The target is an archaeal ArsR family transcriptional regulator.

Target sequence: MVRLSNNTINLLKEDILSILYENSGRGMFTKEIARELRRDKEFTLQLLLEMKNVGWVDEVIGKNSRGIRKRWKISRELFEIWNKK

Starting nanobody, numbered sequentially along the chain: AVQLQASGGGFVQPGGSLRLSCAASGFISSLSSLNWFRQAPGKEREFVSEIRWSDGSTYYADSVKGRFTISRDNSKNTVYLQMNSLRAEDTATYYCAKIFLAGLPRGSIIYWGQGTQVTVSS

Here is the predicted structure of the unmutated complex.
Amino acid sequence: MVRLSNNTINLLKEDILSILYENSGRGMFTKEIARELRRDKEFTLQLLLEMKNVGWVDEVIGKNSRGIRKRWKISRELFEIWNKK
Amino acid sequence: AVQLQASGGGFVQPGGSLRLSCAASGFISSLSSLNWFRQAPGKEREFVSEIRWSDGSTYYADSVKGRFTISRDNSKNTVYLQMNSLRAEDTATYYCAKIFLAGLPRGSIIYWGQGTQVTVSS
């Protein structure tokens, strides 16, 4: 098991927010985010859950022909802060 | 990893000047700012100055406006704090910090550097 420093964890969270900001319209699946980070999907999910807990991201539930799908989006509050000058 | 190295502190007489430097290793996004905070013994850490990485906008605490100037070197991920007309109440440990998305409702992502001591005494 590899432990990452708090600074490394925080930089990954910055990357996640930047990726989700650029994809704020559709959101992203955990596996897509993990691919962009070049990190394990389960590890990426743990980061996303932490970020959800502090209100930075939201898990959005959608439905398609294959069933219920969950996507991640930057929270509305944070998106508005990001766009404000 | 992000590391913030503050330097330039020292001992100076009232009315004197010092220039602090803070070099940041690693990427600084346009959504970040570099900041100076200070903490005197027995007091809470307080904001001093901020420079936003997107456009170089600067902000100052009222107590230092007109005396302190924050600036940056775009090519070196470095900020400076020029401190003029120093007073005894400016005595503190000065900290450099990177703040990603300042103003987050449940706390920003903050990366603290080690402090540098500024002592103003006659």

All structures and binding outcomes here are computational predictions, and none has been measured.

## Mutant 1: Positions 100 and 105

Phe100Arg/Pro105Trp, both in the nanobody's CDR3, ranked lower than the starting sequence. The swaps put a positive charge in place of an aromatic ring and a bulky indole in place of a rigid proline. Neither sequence docked convincingly, so contacts could not explain the drop.

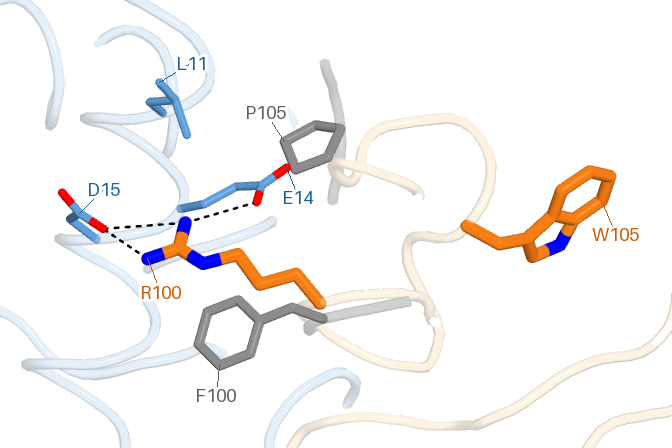
Phe100Arg/Pro105Trp near target Leu11, Glu14 and Asp15, with the old binder laid onto the new pose, old side chains gray, new ones orange and target residues blue. These views use one predicted model apiece and draw its polar contacts as dashes; only those that persist from model to model count as bonds in the text.

## Mutant 2: Positions 32 and 109

With Ser32Gly/Ile109Val, computed binding went down. CDR1 lost a hydroxyl and gained backbone freedom, while a hydrophobic CDR3 side chain lost one carbon. The binding mode remained uncertain, and the starting nanobody stayed the parent sequence.

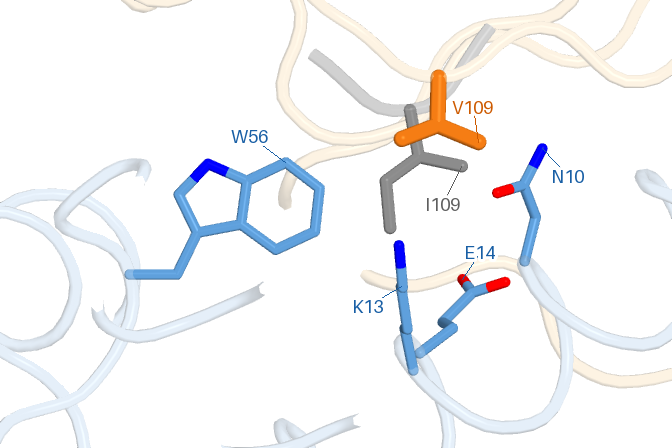
Ile109Val beside target Asn10, Lys13, Glu14 and Trp56.

## Mutant 3: Positions 29 and 105

Ser29Gly/Pro105Ala left computed binding about unchanged and was not kept. Both swaps should have loosened the backbone, in CDR1 and CDR3 respectively, but no reliable interface emerged.

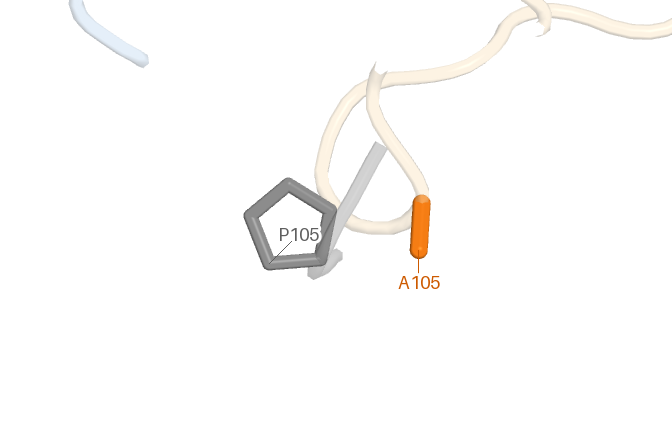
Pro105Ala, with the old binder laid onto the new pose and no target residue close enough to draw.

## Mutant 4: Positions 100 and 105

Phe100Asn/Pro105His made a poorer predicted binder. Two nonpolar CDR3 residues became polar, which may have removed useful hydrophobic surface, though the placement was too uncertain to tell.

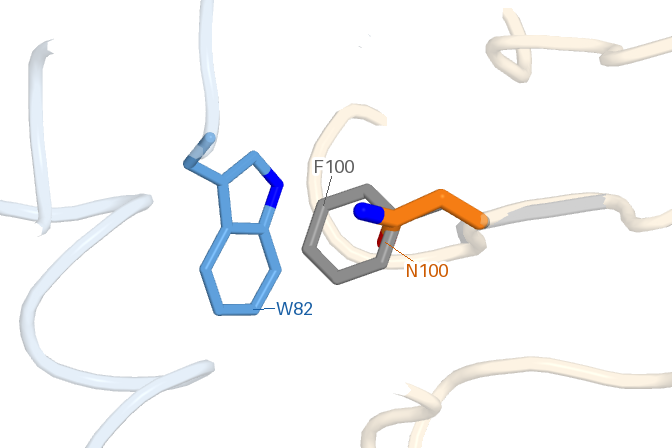
Phe100Asn near target Trp82, with the old binder laid onto the new pose.

## Mutant 5: Positions 108 and 110

Ser108Ile/Ile110Asp ranked higher and became the parent sequence. The nanobody now took up a defined position, in which CDR3 Ile108 grazed target Trp56 and the backbone of Asp110 hydrogen-bonded to target Asn10. Moving the hydrophobic side chain two places along the loop may have matched a polar residue to the target's asparagine and a greasy one to its tryptophan, but neither swap was tested alone.

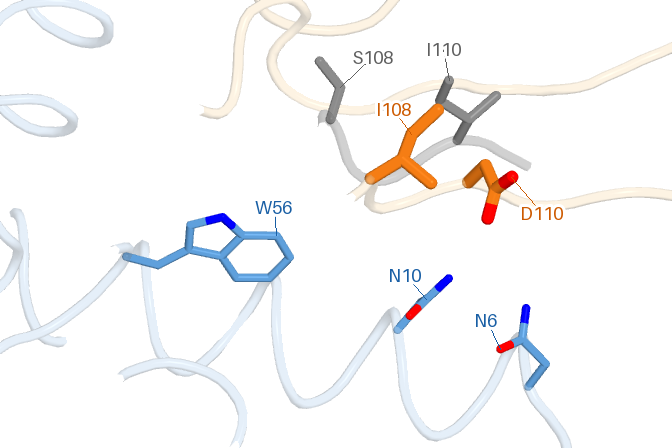
Ser108Ile/Ile110Asp with target Asn6, Asn10 and Trp56.

## Mutant 6: Positions 109 and 111

Ile109Asn/Tyr111Asn was predicted to destabilize the complex. In the parent's CDR3, Ile109 lay against target Asn10 and Trp56. Nanobody Tyr111 covered Asn7, Asn10 and Leu11 on a target helix, hydrogen-bonding to the backbone of the last two and to target Glu14. The mutant had no dependable pose, probably because small amides could not replace that much packing surface.

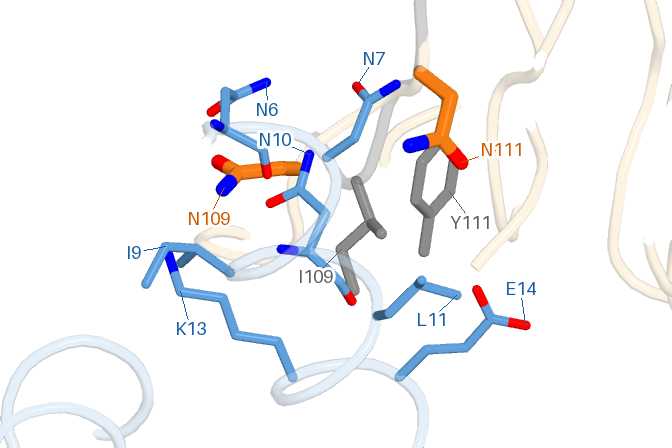
Ile109Asn/Tyr111Asn laid onto the parent's pose, near target Asn7, Asn10, Leu11 and Glu14.

## Mutant 7: Positions 33 and 105

Ser33Thr/Pro105Gly raised computed binding, and both swaps were carried forward. In CDR1, Ser33 had lacked a consistent partner, whereas threonine, with its extra methyl, met target Trp82. In CDR3, glycine gave up the proline's contacts with target Trp56 and Glu77.

The nanobody also shifted. Its Leu31 left target Lys85 for Ser18 and Tyr21, and its Arg52 reached target Trp82, while its Phe100 and Leu104 released target Trp82 and Trp56, respectively. The gain could have come from either swap or both.

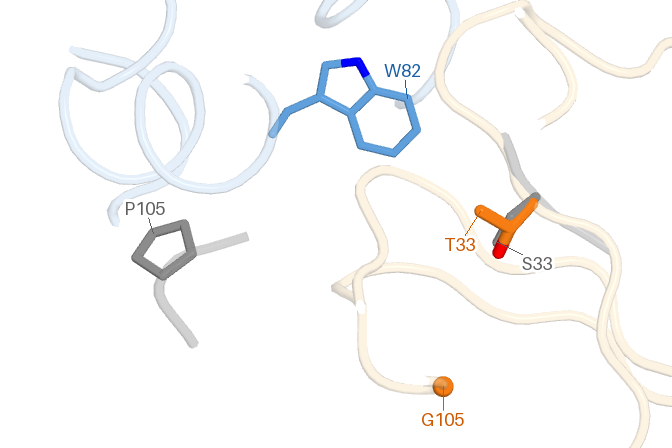
Ser33Thr/Pro105Gly and target Trp82, with the old binder laid onto the new pose.

## Mutant 8: Positions 33 and 108

Thr33Phe/Ile108Ser ranked far lower, and the complex lost its defined arrangement. Nanobody Thr33 had rested on target Trp82, and Ile108 had by now settled against target Trp56 and Leu78. Phenylalanine may have been too large for the first site, or serine too small and polar for the second.

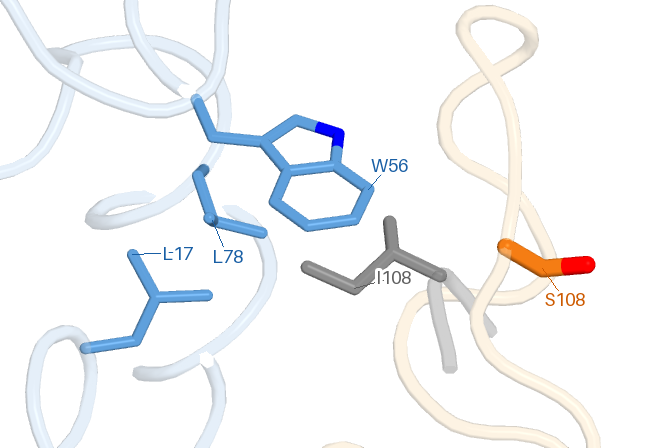
Ile108Ser facing target Leu17, Trp56 and Leu78.

## Mutant 9: Positions 105 and 108

After Gly105Pro/Ile108Gly, computed binding fell steeply. The restored proline only brushed target Ile81, and Gly108 had no side chain to offer target Trp56 and Leu78. New contacts formed elsewhere, including nanobody Leu101 with target Trp56, but nanobody Val2 lost its backbone hydrogen bond to target Asn7 and Thr33 left target Trp82. As in the previous mutant, removing Ile108 was a plausible but unisolated cause.

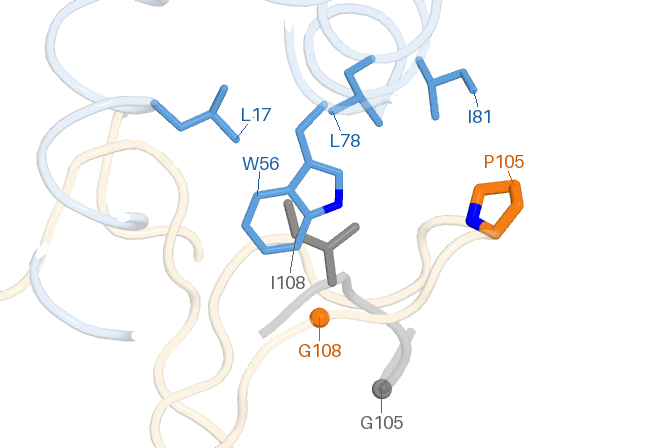
Gly105Pro/Ile108Gly with target Leu17, Trp56, Leu78 and Ile81.

## Mutant 10: Positions 29 and 100

Ser29Gly/Phe100Asp was a much poorer predicted binder, with no clear docking position. Nanobody Ser29 had only skimmed target Glu14 and Ser18, but Phe100 had leaned on target Glu14 and Leu17. Aspartate seemed the likelier problem, since it removed a ring from the leucine and would have brought a negative charge next to the glutamate.

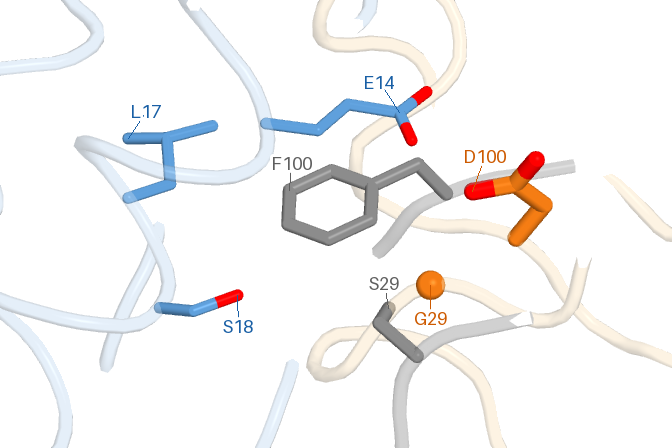
Ser29Gly/Phe100Asp near target Glu14, Leu17 and Ser18.

## Mutant 11: Positions 31 and 105

Leu31Trp/Gly105Pro was predicted to stabilize the complex greatly and became the parent sequence. The CDR1 leucine had contacted target Ser18, Tyr21 and Trp82; tryptophan spanned Tyr21, Trp82 and Lys85, whose rings and long aliphatic chain should suit a broad indole. This time Pro105 nestled against target Trp56, Glu77 and Ile81, with a backbone hydrogen bond to Trp56.

As the pose shifted, nanobody Phe100 regained target Trp82, which Thr33 and Arg52 released. Nanobody Leu101 moved from target Leu78 to Lys85, and the Ala102 backbone hydrogen-bonded to that lysine. The same proline swap had been part of mutant 9, so its value probably depended on the surrounding residues.

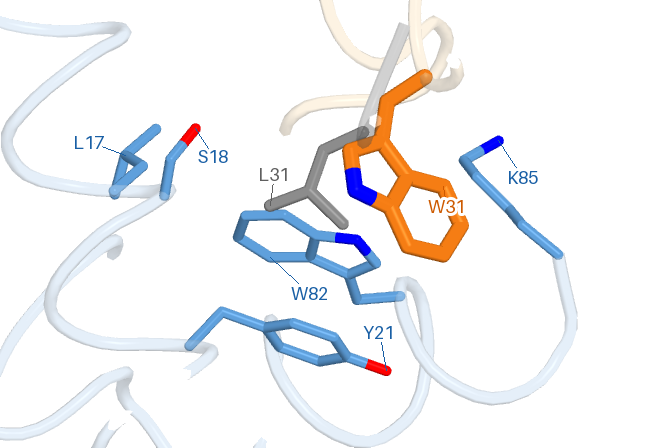
Leu31Trp among target Leu17, Ser18, Tyr21, Trp82 and Lys85.

## Mutant 12: Positions 109 and 111

Ile109Tyr/Tyr111Phe sent computed binding far down and left the pose unresolved. Nanobody Ile109 had fitted among target Asn10, Lys13, Glu14 and Trp56, where tyrosine may have been too bulky. Phe111 kept the ring but lacked the hydroxyl, the only side-chain group Tyr111 had for hydrogen bonding to the target helix.

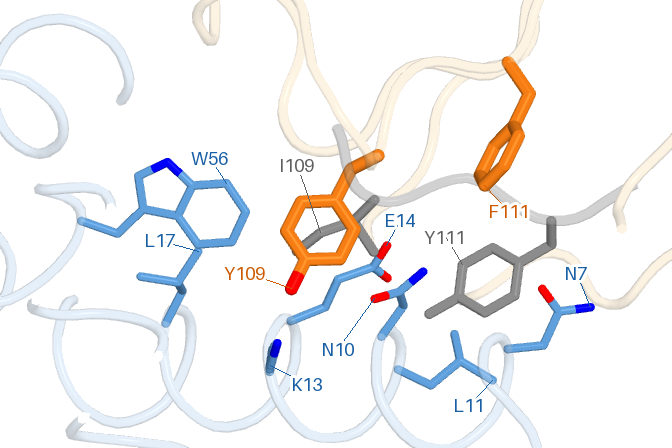
Ile109Tyr/Tyr111Phe with target Asn10, Leu11, Lys13, Glu14 and Trp56.

## Mutant 13: Positions 100 and 111

Phe100His/Tyr111Phe ranked far below the parent sequence and could not be placed reliably. Histidine was a more polar substitute for a ring that had contacted target Glu14, Leu17 and Trp82. Two large losses now shared the removal of the nanobody's Tyr111 hydroxyl, suggesting that it mattered, although each involved a second swap.

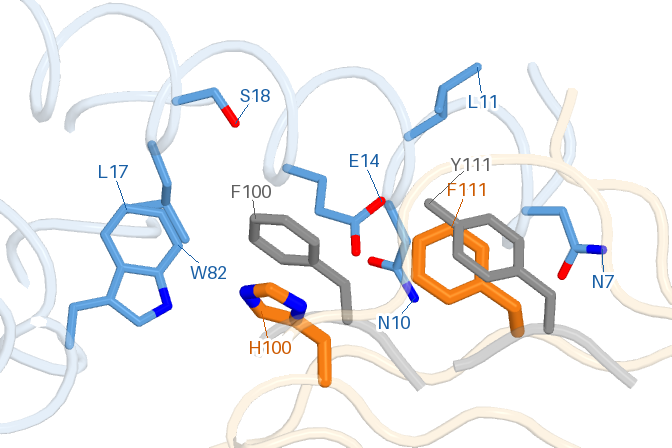
Phe100His/Tyr111Phe near target Asn10, Leu11, Glu14, Leu17 and Trp82.

## Mutant 14: Positions 102 and 107

Ala102Arg/Gly107Ala, in CDR3, was predicted to destabilize the complex severely. Arg102 retained the backbone hydrogen bond to target Lys85, Ala107 engaged target Trp56 more fully than glycine had, and nanobody Arg106 lost its packing against target Val54. These modest changes did not explain so large a drop. Repulsion between the new arginine and the lysine, or strain from replacing glycine, may have contributed.

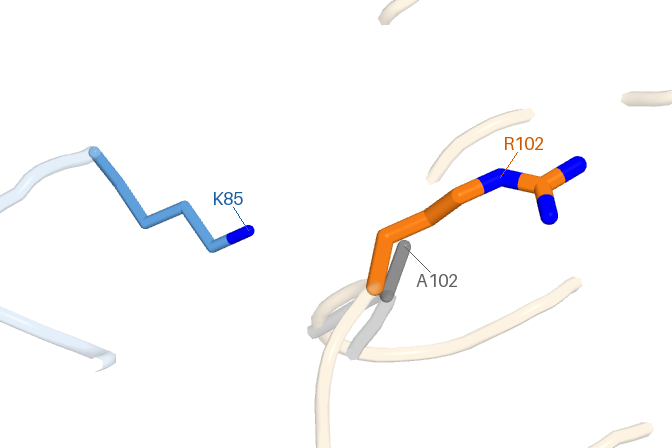
Ala102Arg beside target Lys85.

## Mutant 15: Positions 98 and 110

Lys98Ile/Asp110Gly produced a far poorer predicted binder with no settled interface. At the base of CDR3, Lys98 had formed a salt bridge with target Glu14, which isoleucine could not do. Glycine could in principle have kept Asp110's backbone hydrogen bond to target Asn10, but may have made the segment too flexible.

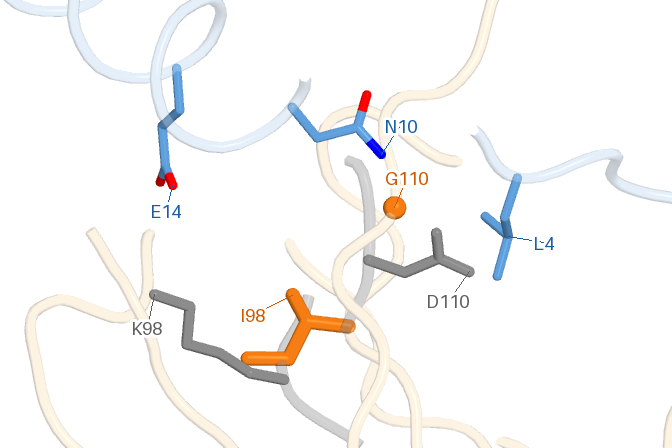
Lys98Ile/Asp110Gly with target Leu4, Asn10 and Glu14.

## Mutant 16: Positions 102 and 105

With Ala102Asp/Pro105Ser, computed binding dropped sharply and the docking became uncertain. Aspartate might have been expected to pair with target Lys85, which the Ala102 backbone had held, but no benefit was apparent. Serine lacked the rigid ring that had fitted against target Trp56, Glu77 and Ile81, a possible source of the loss.

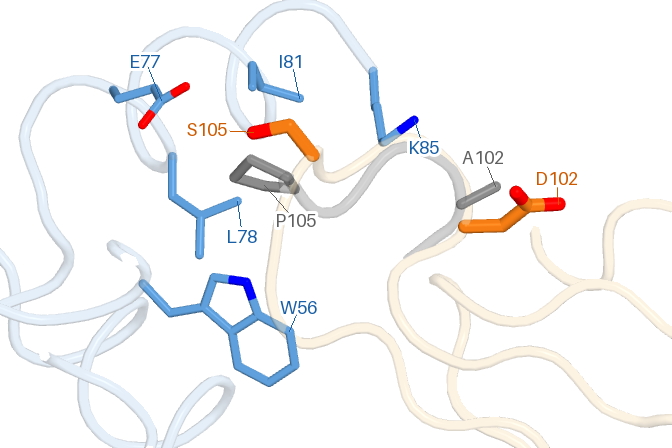
Ala102Asp/Pro105Ser laid onto the parent's pose, near target Trp56, Glu77, Ile81 and Lys85.

## Mutant 17: Positions 31 and 104

Trp31Leu/Leu104Tyr ranked much lower. In CDR3, Tyr104 kept leucine's contacts with target Trp56 and Leu78, adding Glu77, Ile81 and a hydrogen bond to the target's Gly55 backbone. Leu31 still met target Tyr21 and Trp82 but exchanged Lys85 for Leu17. Nanobody Phe100 and Leu101 turned to target Trp56, leaving Trp82 and Lys85 respectively, and Val2 lost its hydrogen bond to target Asn7. The tyrosine's extra contacts apparently did not offset these disturbances.

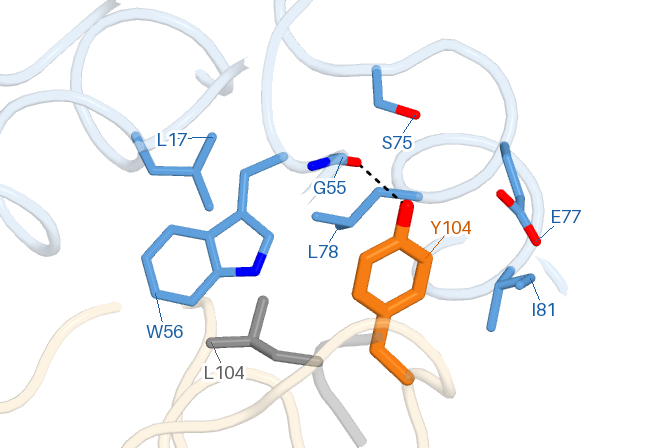
Leu104Tyr among target Gly55, Trp56, Glu77, Leu78 and Ile81.

## Mutant 18: Positions 108 and 110

Ile108Leu/Asp110Asn lowered computed binding by a wide margin. Leu108 lost isoleucine's glancing contact with target Trp56, and Asn110 merely grazed target Asn10, without the backbone hydrogen bond. Such small differences hardly accounted for the result; isoleucine's branching or aspartate's charge may have helped to shape CDR3.

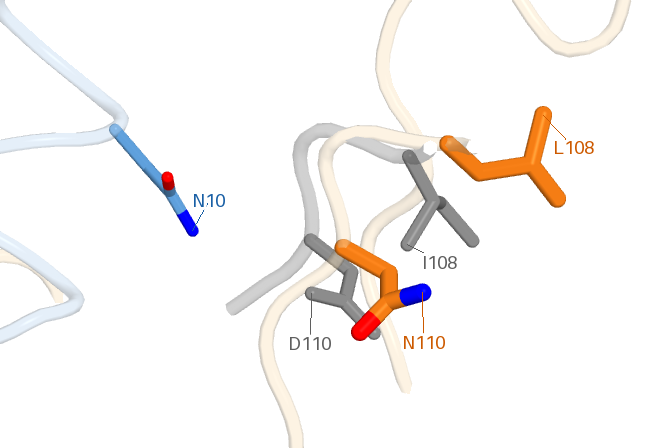
Ile108Leu/Asp110Asn near target Asn10.

## What the predictions favored

Mutant 11 was the best design overall and ranked far above the start. It carried Leu31Trp/Ser33Thr/Ser108Ile/Ile110Asp, with position 105 back to proline, and its interface was modelled with confidence.

Final sequence: AVQLQASGGGFVQPGGSLRLSCAASGFISSWSTLNWFRQAPGKEREFVSEIRWSDGSTYYADSVKGRFTISRDNSKNTVYLQMNSLRAEDTATYYCAKIFLAGLPRGIIDYWGQGTQVTVSS

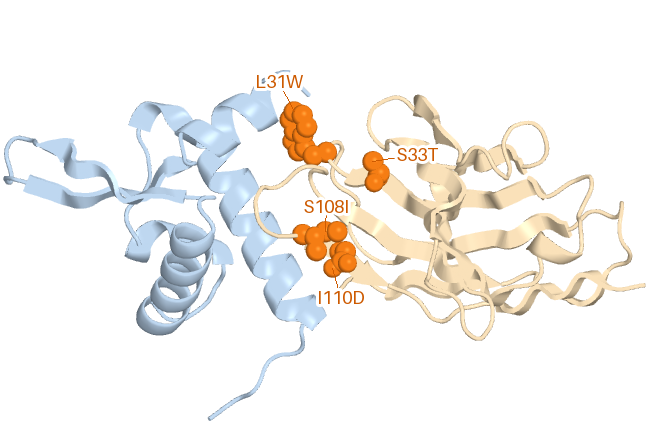
The whole final complex, with the target pale blue, the nanobody pale orange and side chains that differ from the start as orange spheres.

Because swaps came in pairs, preferences at single positions remained inferences. Along the target helix from Asn7 to Leu17, the predictions favored a nanobody with a positive Lys98 and a hydroxyl-bearing Tyr111 to engage target Glu14, supported by hydrophobic Phe100 and Ile109. Nanobody Asp110 and framework Val2 added backbone hydrogen bonds.

Around target Trp56, Leu78 and Ile81, they favored nonpolar Leu104 and Pro105, with Ile108 at the edge and Arg106 forming a salt bridge to target Glu77. At target Tyr21, Trp82 and Lys85, they favored a large aromatic at nanobody position 31, helped by Leu101 and the backbone of a small Ala102.

The predictions disfavored mutants that made nanobody position 100 polar, put a charge at 102, removed the Lys98 charge or Tyr111 hydroxyl, or replaced Ile108 or Ile109. Neither conservative chemistry nor added contacts guaranteed a better predicted binder.